Design review of a minibinder against an archaeal GxxExxY protein

The target was a GxxExxY protein from Archaea, with this sequence: MWYSFDEIQEKIETVLNQFLTNENELLMIDSNELTISSKFSAYLALEFPEWDVDCEYIRDMTEVKRLKKDGTNVRIIPDIVIHHRLSNDNLMVIEVKKSPPYFLPDQEVKDDLVRLQKMTSDEKYNYHFGLFVLFYIKEKSGKSPILKFFQNSKVF

The starting minibinder had this sequence: SLSIEEKLSILDDMAYRMQITGDFSLFDEYAKLLEEVIEMAEANEVSEEIKMRVRVHKIWHEVLDIAIKNGITEYEELSDLFDEIAAKQ

Co-folded model of the target and the binder:
């Protein structure tokens, strides 16, 4: 085990404080999620110098196993991963979201949470931690992000 | 004193934190603040946008109340409850 849950929470809060202090303008102008994720990942890399921090990392996905009569494919590309490339050292998977204008049920939020649960429980991925982070945008950009942490029960 | 817009912004934050985390510790504070907003919206002429936001929070209040009473914490189940209750409006 590389970090306890408390250590991960402390590291993520440090990153968030630095990101929000230095990059609030991205949130104020409602930048696209890729831009926000890319900048956030740069601050993650500073806090996790022994790790590889990658954006939109295409994990080696098994062939599409859920082909139905309609041929539907499913692809899993997490927003950010913290890991060691070419190894099974999978520390953390992160999904980034911007606050919506209304707080209606959101399929993308549901999909992100399902993906984080899968990637922190399925031995194929075996990430030790997951994080869902929702950043406030525009006039609300001064509010603290909403966080949900996931812990891999098979590691802890 | 806070404006109706400022109170709605606080309600948005509380509701979304509860929906995403499944931690309902804010529910009593949320319900109390929502009651204040409803009274303000009834006492004043408010925009259609504000009326819609109040309706959405009324639905979330009912969803969260049911969730607390039934031990429901997962975002998927909360979302399904929301859609079910909203369809009856």
């Amino acid at each position: 085990m590389w970090y306890s849950f408390d250590e991960i929470q402390e590291k993520i809060e440090t990153v968030l404080n630095q990101f929000l202090t230095n990059e609030n303008e991205l949130l104020m102008i409602d930048s696209n999620e890729l831009t926000i994720s890319s900048k956030f990942s740069a601050y993650l890399a500073l806090e996790f110098p022994e790790w590889d921090v990658d954006c939109e990392y295409i994990r080696d996905m098994t062939e599409v196993k859920r082909l139905k009569k309609d041929g539907t494919n499913v692809r899993i590309i997490p927003d950010i991963v913290i890991h060691h490339r070419l190894s099974n050292d999978n520390l953390m998977v992160i999904e980034v979201k911007k606050s919506p204008p209304y707080f209606l049920p959101d399929q993308e939020v549901k999909d992100d949470l399902v993906r984080l649960q899968k990637m922190t429980s399925d031995e194929k991925y075996n990430y030790h931690f997951g994080l869902f982070v929702l950043f406030y945008i525009k006039e609300k950009s001064g509010k603290s992000p909403i966080l949900k942490f996931f812990q891999n029960s098979k590691v802890f | 004193s806070l404006s109706i817009e400022e109170k709605l912004s606080i309600l948005d934050d509380m509701a979304y934190r509860m929906q995403i985390t499944g931690d309902f510790s804010l529910f009593d504070e949320y319900a109390k603040l929502l009651e204040e907003v409803i009274e303000m919206a009834e006492a004043n002429e408010v925009s259609e946008e504000i009326k819609m936001r109040v309706r959405v929070h009324k639905i979330w209040h009912e969803v969260l109340d049911i969730a607390i009473k039934n031990g429901i914490t997962e975002y998927e189940e909360l979302s399904d409850l929301f859609d079910e209750i909203a369809a009856k409006q």

All structures and binding outcomes described here were predicted by computation, not measured.

Round 1 tried R17I/E76D/S79A. Binder Arg17 had hydrogen-bonded to the backbone of target Ser144 and Pro145 and touched Ile146, binder Glu76 had formed a salt bridge with target Lys110, and binder Ser79 had rested on target Pro105. The predicted verdict was detrimental, so the starting design stayed. The new side chains kept the packing but not the polar bonds, a loss that may explain the decline.

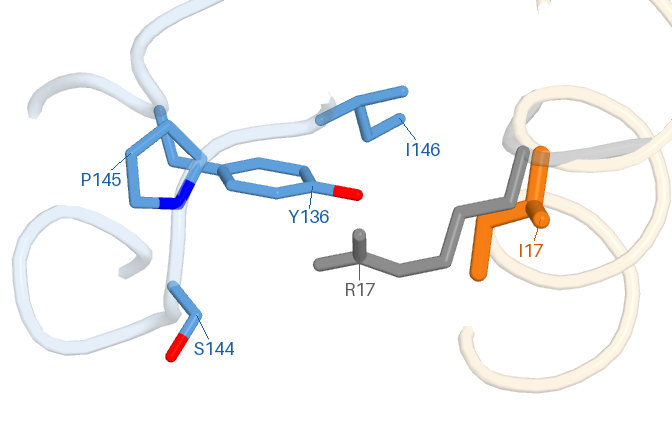
R17I near target Ser144, Pro145 and Ile146, with the old side chain gray, the new one orange and target residues blue. These views use one predicted model apiece and draw its polar contacts as dashes; the text follows the consensus of the predictions, so the two can differ.

Round 2 tried Q19H/F27K. Binder Gln19 had only grazed target Phe103, and binder Phe27 had no lasting target contact. All told, the variant was predicted to bind more strongly, and both mutations were carried forward. His19 lay against target Phe103 and Pro105, while binder Asp12 and Ala15 gained contacts with the same loop. A closer fit there was the likely benefit, though neither mutation was tested alone.

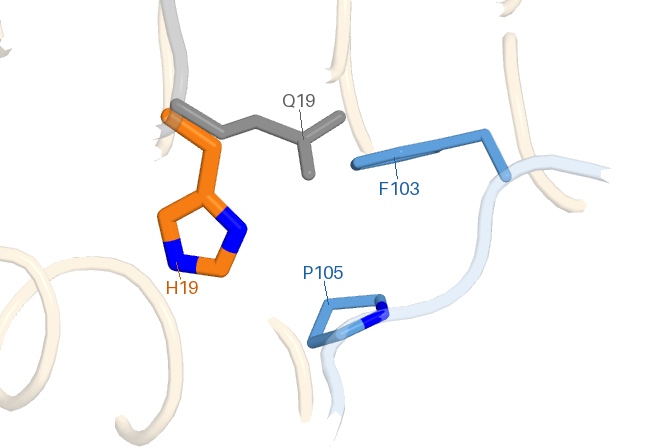
Q19H beside target Phe103 and Pro105.

Round 3 tried D12K/A15L/E76R. Binder Asp12 had touched target Tyr102 and Phe103, bonding to the latter's backbone. Binder Ala15 had also met Phe103, and binder Glu76 had paired with target Lys110. Predicted affinity fell far below that of the best design so far. The binder could not be placed reliably, so crowding at the loop and charge repulsion near Lys110 were only possible causes.

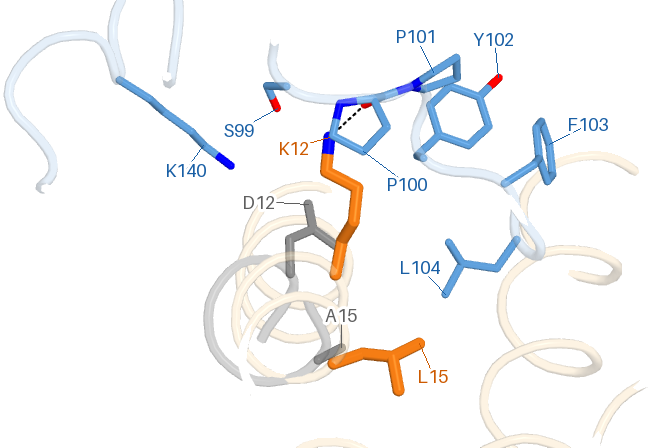
D12K and A15L near target Tyr102, Phe103 and Lys140.

Round 4 tried I20N/Y75T/S79T. Binder Ile20 had contacted target Phe132, Ile146 and Lys148. Binder Tyr75 had lain across target Val109, Lys110 and Leu113 and bonded to the Asp106 backbone, while binder Ser79 had brushed target Pro105. The prediction was strongly unfavorable. No dependable bound arrangement emerged, plausibly because two substantial packing residues became small and polar at once.

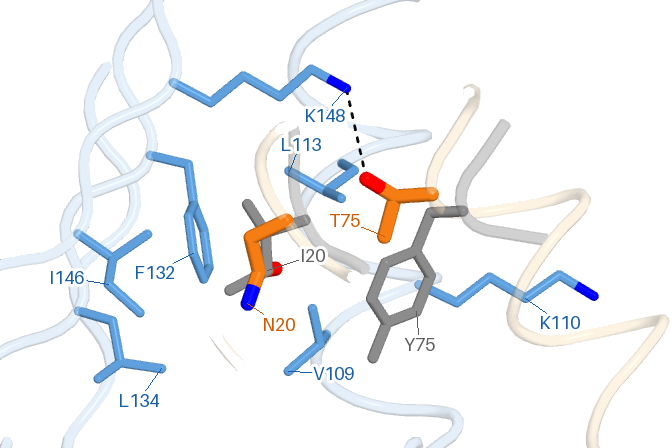
I20N and Y75T with target Val109, Leu113, Phe132 and Ile146.

Round 5 tried W60F in the binder's third helix, where the tryptophan had leaned on target Phe103. Overall, the variant was expected to bind much like the best design so far, and it was not kept. Phenylalanine made the same contact, suggesting that the smaller ring sufficed.

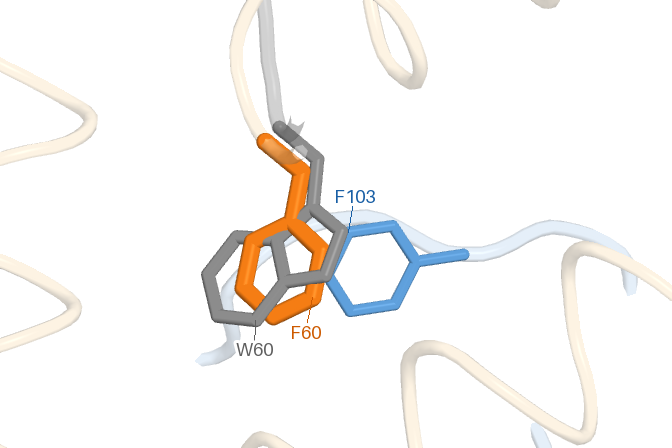
W60F beside target Phe103.

Round 6 tried A15R in the binder's first helix, where the alanine had sat against target Phe103. Modelled affinity dropped steeply. Arg15 found no stable partner, and binder Asp12 lost its hold on target Tyr102 and Phe103. The long, charged side chain probably could not fit where a methyl group had let the loop approach.

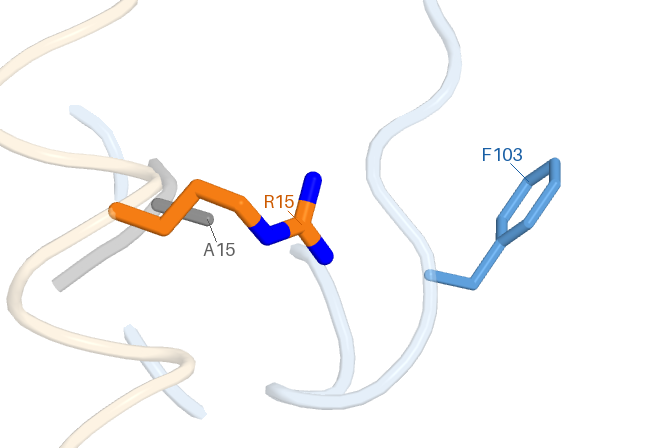
A15R beside target Phe103.

Round 7 tried S79M in the binder's fourth helix, where the serine had scarcely reached target Pro105. The computed verdict was beneficial, and the mutation joined the best design so far. Met79 packed against target Pro105, Asp106, Gln107 and Lys110. Its flexible, nonpolar side chain probably filled space that serine had left open where the target's loop entered a helix.

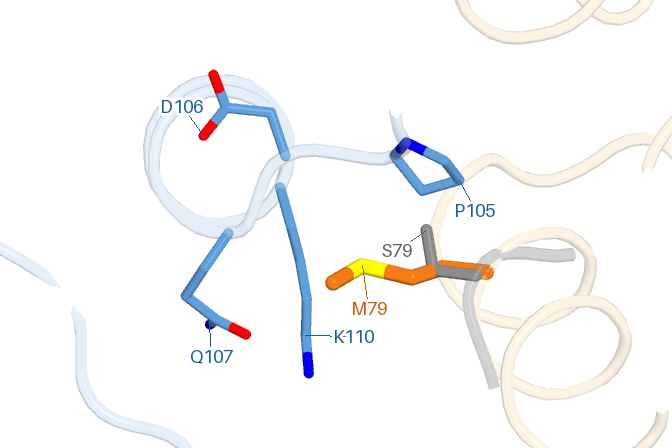
S79M with target Pro105, Asp106, Gln107 and Lys110.

Round 8 tried S9W/R17W/E76W. Binder Ser9 had hydrogen-bonded to target Lys143, binder Arg17 had bonded to the backbone of target Ser144 and Pro145, and binder Glu76 had paired with target Lys110. On balance, predicted binding was about the same, and the mutations were set aside. Trp9 met target Glu139 and Lys140, Trp17 met target Ile146, and Trp76 covered target Lys110, Leu113 and Val114. Broader packing may have offset the lost polar bonds.

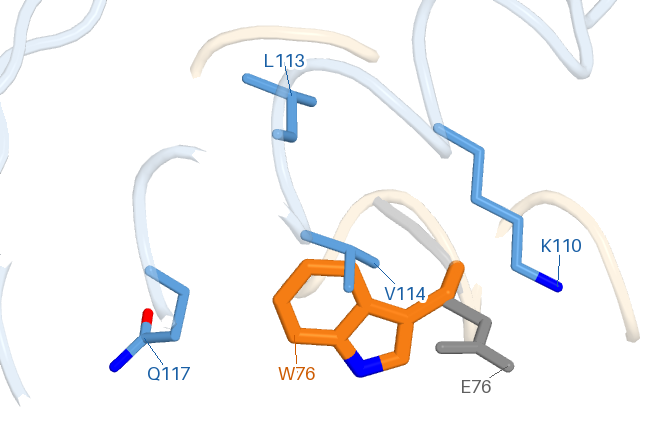
E76W with target Lys110, Leu113 and Val114.

Round 9 tried D13V/A15Q. Binder Asp13 had hydrogen-bonded to target Tyr136 and touched Lys143, and binder Ala15 had rested on target Phe103. Against the best design so far, predicted affinity fell sharply. Val13 kept the packing without the hydrogen bond, Gln15 hardly reached Phe103, and binder Asp12 again lost its bond to the loop. The resemblance to A15R suggested crowding at position 15, although D13V may have contributed.

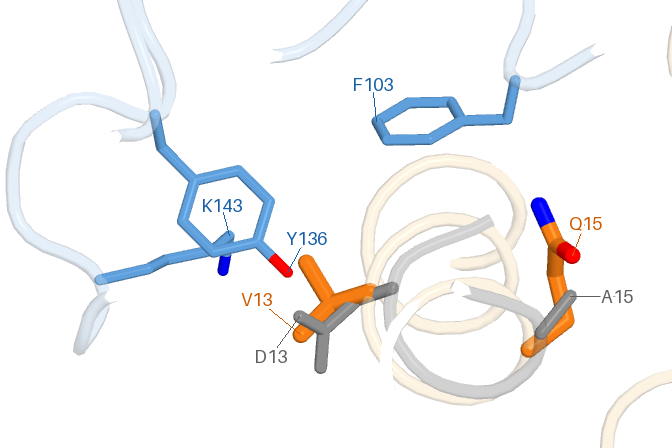
D13V and A15Q with target Phe103, Tyr136 and Lys143.

Round 10 tried Y16E. In the binder's first helix, Tyr16 had touched target Pro100, Tyr102 and Phe103 and bonded to the Tyr102 backbone. The change was predicted to be inconsequential and was not adopted in this round. Glu16 lay against target Pro100, Phe103, Leu134 and Ile146, while other contacts came and went. These exchanges apparently balanced, implying that the position did not require a ring.

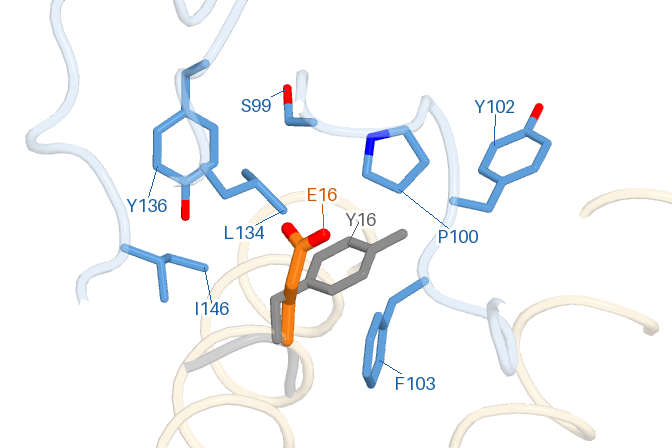
Y16E among target Pro100, Tyr102, Phe103, Leu134 and Ile146.

Round 11 tried D12N/Y75K. Binder Asp12 had held target Tyr102 and Phe103, and binder Tyr75 had engaged target Asp106, Val109, Lys110 and Leu113. All told, the variant was predicted to bind far more weakly. Asn12 preserved the aspartate's contacts, whereas Lys75 lost Val109 and the bond to the Asp106 backbone. That pointed toward Y75K, which also put a positive charge beside target Lys110, but its effect was not isolated.

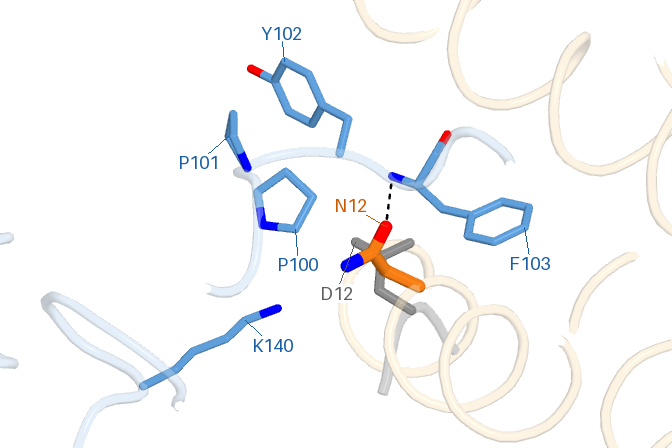
D12N near target Tyr102, Phe103 and Lys140.

Round 12 tried Y16E/M52E/D83K. Binder Tyr16 had contacted target Pro100, Tyr102 and Phe103, while binder Met52 and Asp83 had no persistent target partners. Predicted affinity rose, and all three mutations entered the best design so far. Glu16 packed against target Pro100, Phe103 and Ile146, binder Glu52 stayed clear, and binder Lys83 just grazed target Gln107. The contacts did not explain the gain. Since Y16E alone had been neutral, one or both of the others presumably mattered, perhaps in combination with it.

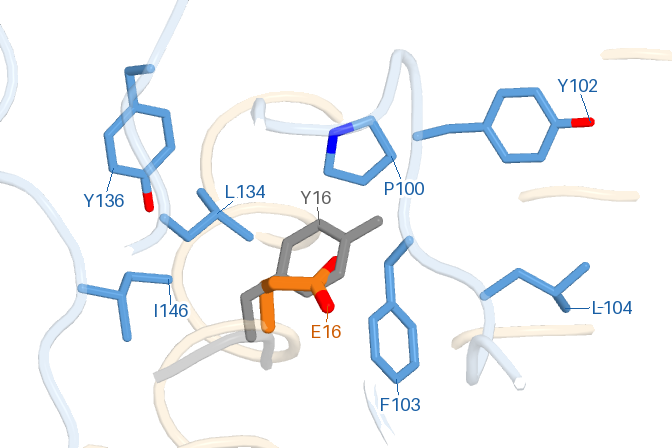
Y16E among target Pro100, Tyr102, Phe103 and Ile146.

Round 13 tried R53W in the binder's third helix, where the arginine had lain against target Tyr102. The modelled effect was detrimental. Trp53 still touched Tyr102, but contacts nearby were rearranged, and binder Asp12 lost its bond to the target Phe103 backbone. The rigid ring may have disturbed how the loop sat.

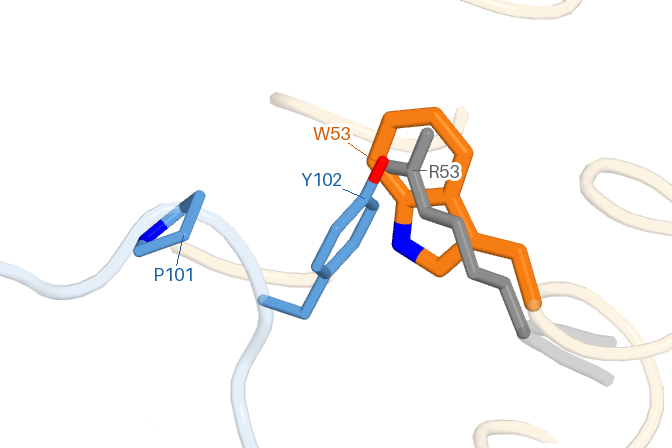
R53W beside target Pro101 and Tyr102.

Round 14 tried S9A/Y75Q. Binder Ser9 by then hydrogen-bonded to target Lys140, and binder Tyr75 still spanned target Asp106, Val109, Lys110 and Leu113. Taken together, the mutations were expected to weaken binding. Both positions lost their hydrogen bonds, Gln75 retained only Leu113, and binder Glu76 lost its salt bridge to target Lys110. Removing the tyrosine was again a likely cause, though S9A could have shared the cost.

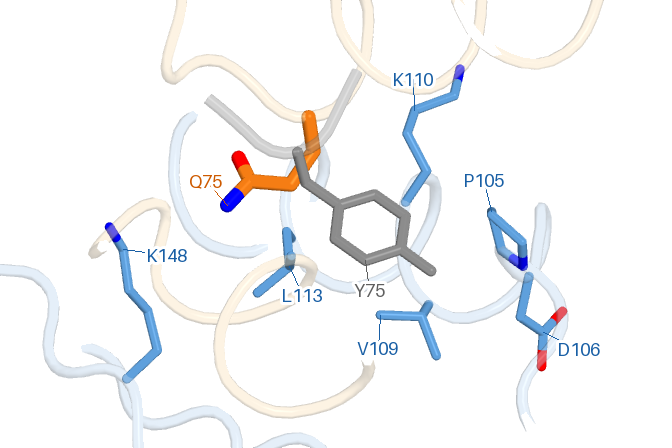
Y75Q with target Asp106, Val109, Lys110 and Leu113.

Round 15 tried E16L, where the binder's glutamate had touched target Pro100, Phe103 and Ile146. Computed affinity stayed about level, and Glu16 was retained. Leucine exchanged the Phe103 contact for one with target Leu134, further suggesting that quite different side chains could supply the packing here.

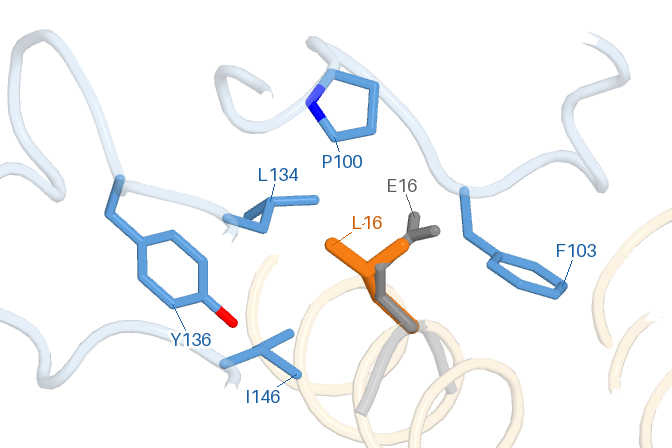
E16L among target Pro100, Phe103, Leu134 and Ile146.

Round 16 tried D13N/I20L/R53E. Binder Asp13 had formed salt bridges with target Lys140 and Lys143, binder Ile20 had sat on target Phe132 and Ile146, and binder Arg53 had met target Tyr102. The predicted verdict was strongly detrimental. Asn13 bonded to target Tyr136 but lacked the salt bridges, Leu20 traded Phe132 for target Phe103, and Glu53 kept its contact. Lost charge pairing and altered hydrophobic shape were both plausible causes.

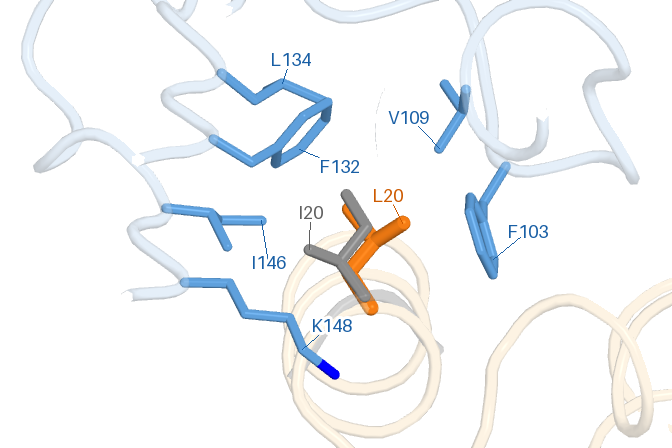
I20L with target Phe103, Phe132 and Ile146.

Round 17 tried I20E, where the binder's isoleucine had covered Phe132 and Ile146 on the target's strands. Overall, the variant was modelled as binding far more weakly. Glu20 kept only Ile146, the binder shifted on the target, and binder Ser9 and Asp12 lost hydrogen bonds. The cost of burying a charge against a hydrophobic patch probably drove the movement.

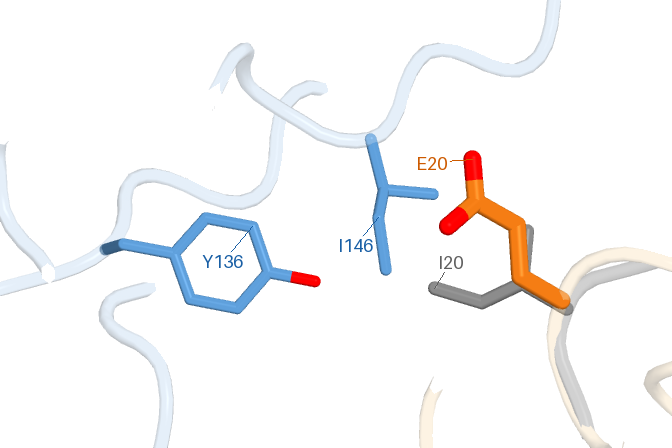
I20E near target Tyr136 and Ile146, with the old binder laid onto the new pose.

Round 18 tried H57F/K58R/W60F. Binder His57 and Trp60 had both touched target Phe103, while binder Lys58 had no consistent target contact. Predicted affinity was essentially unchanged, and the mutations were not kept. Both phenylalanines still met Phe103 and binder Arg58 stayed clear, so the swaps appeared conservative, although binder Ser9 lost its bond to target Lys140.

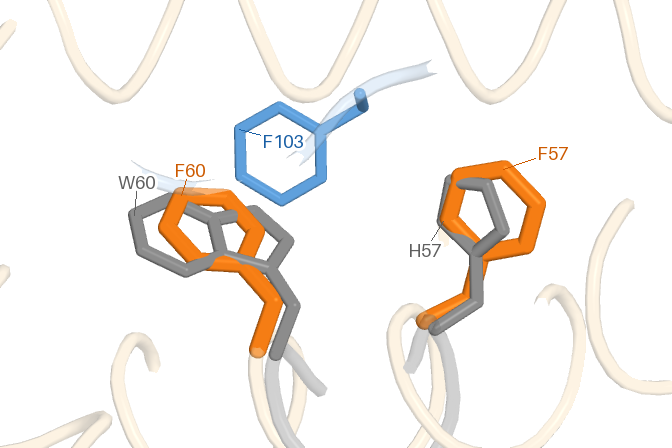
H57F and W60F beside target Phe103.

The best design overall came from round 12 and carried Y16E/Q19H/F27K/M52E/S79M/D83K. It was predicted to bind far better than the start, with a confidently modelled interface. Its sequence was: SLSIEEKLSILDDMAERMHITGDFSLKDEYAKLLEEVIEMAEANEVSEEIKERVRVHKIWHEVLDIAIKNGITEYEELMDLFKEIAAKQ

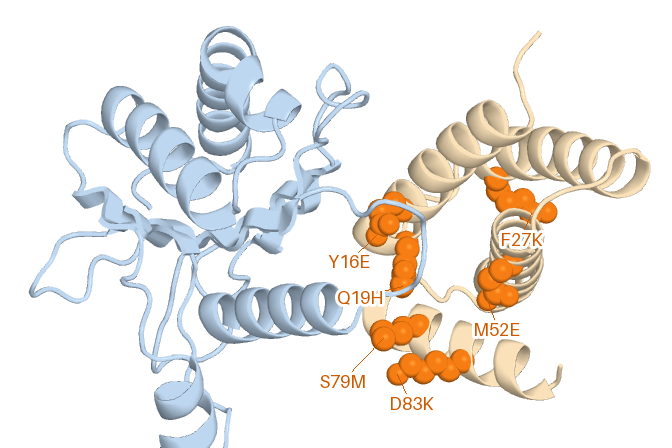
The final complex, with the target pale blue, the binder pale orange and side chains that differ from the start as orange spheres.

The predictions favored a binder that fitted closely around the target loop from Pro100 to Asp106, especially Phe103. On the binder, that meant a small residue at position 15, a hydrogen bond from Asp12 to the loop's backbone, and probably histidine at 19. Every variant that enlarged Ala15 fared far worse, and tryptophan at 53 was also unfavorable. Binder position 16 accepted tyrosine, glutamate or leucine, and positions 57 and 60 accepted phenylalanine.

Beyond that loop, the predictions favored binder Ile20 on target Phe132 and Ile146, binder Tyr75 along the target helix, and a long nonpolar side chain such as methionine at binder position 79. Acidic binder residues at 13 and 76 suited the target's lysines, although added packing seemed able to replace the salt bridge at 76. The evidence for positions 13, 75 and 76 came only from combined mutations. The main things to avoid were bulk at binder position 15, a negative charge at 20 and, less certainly, the loss of Asp13 or Tyr75.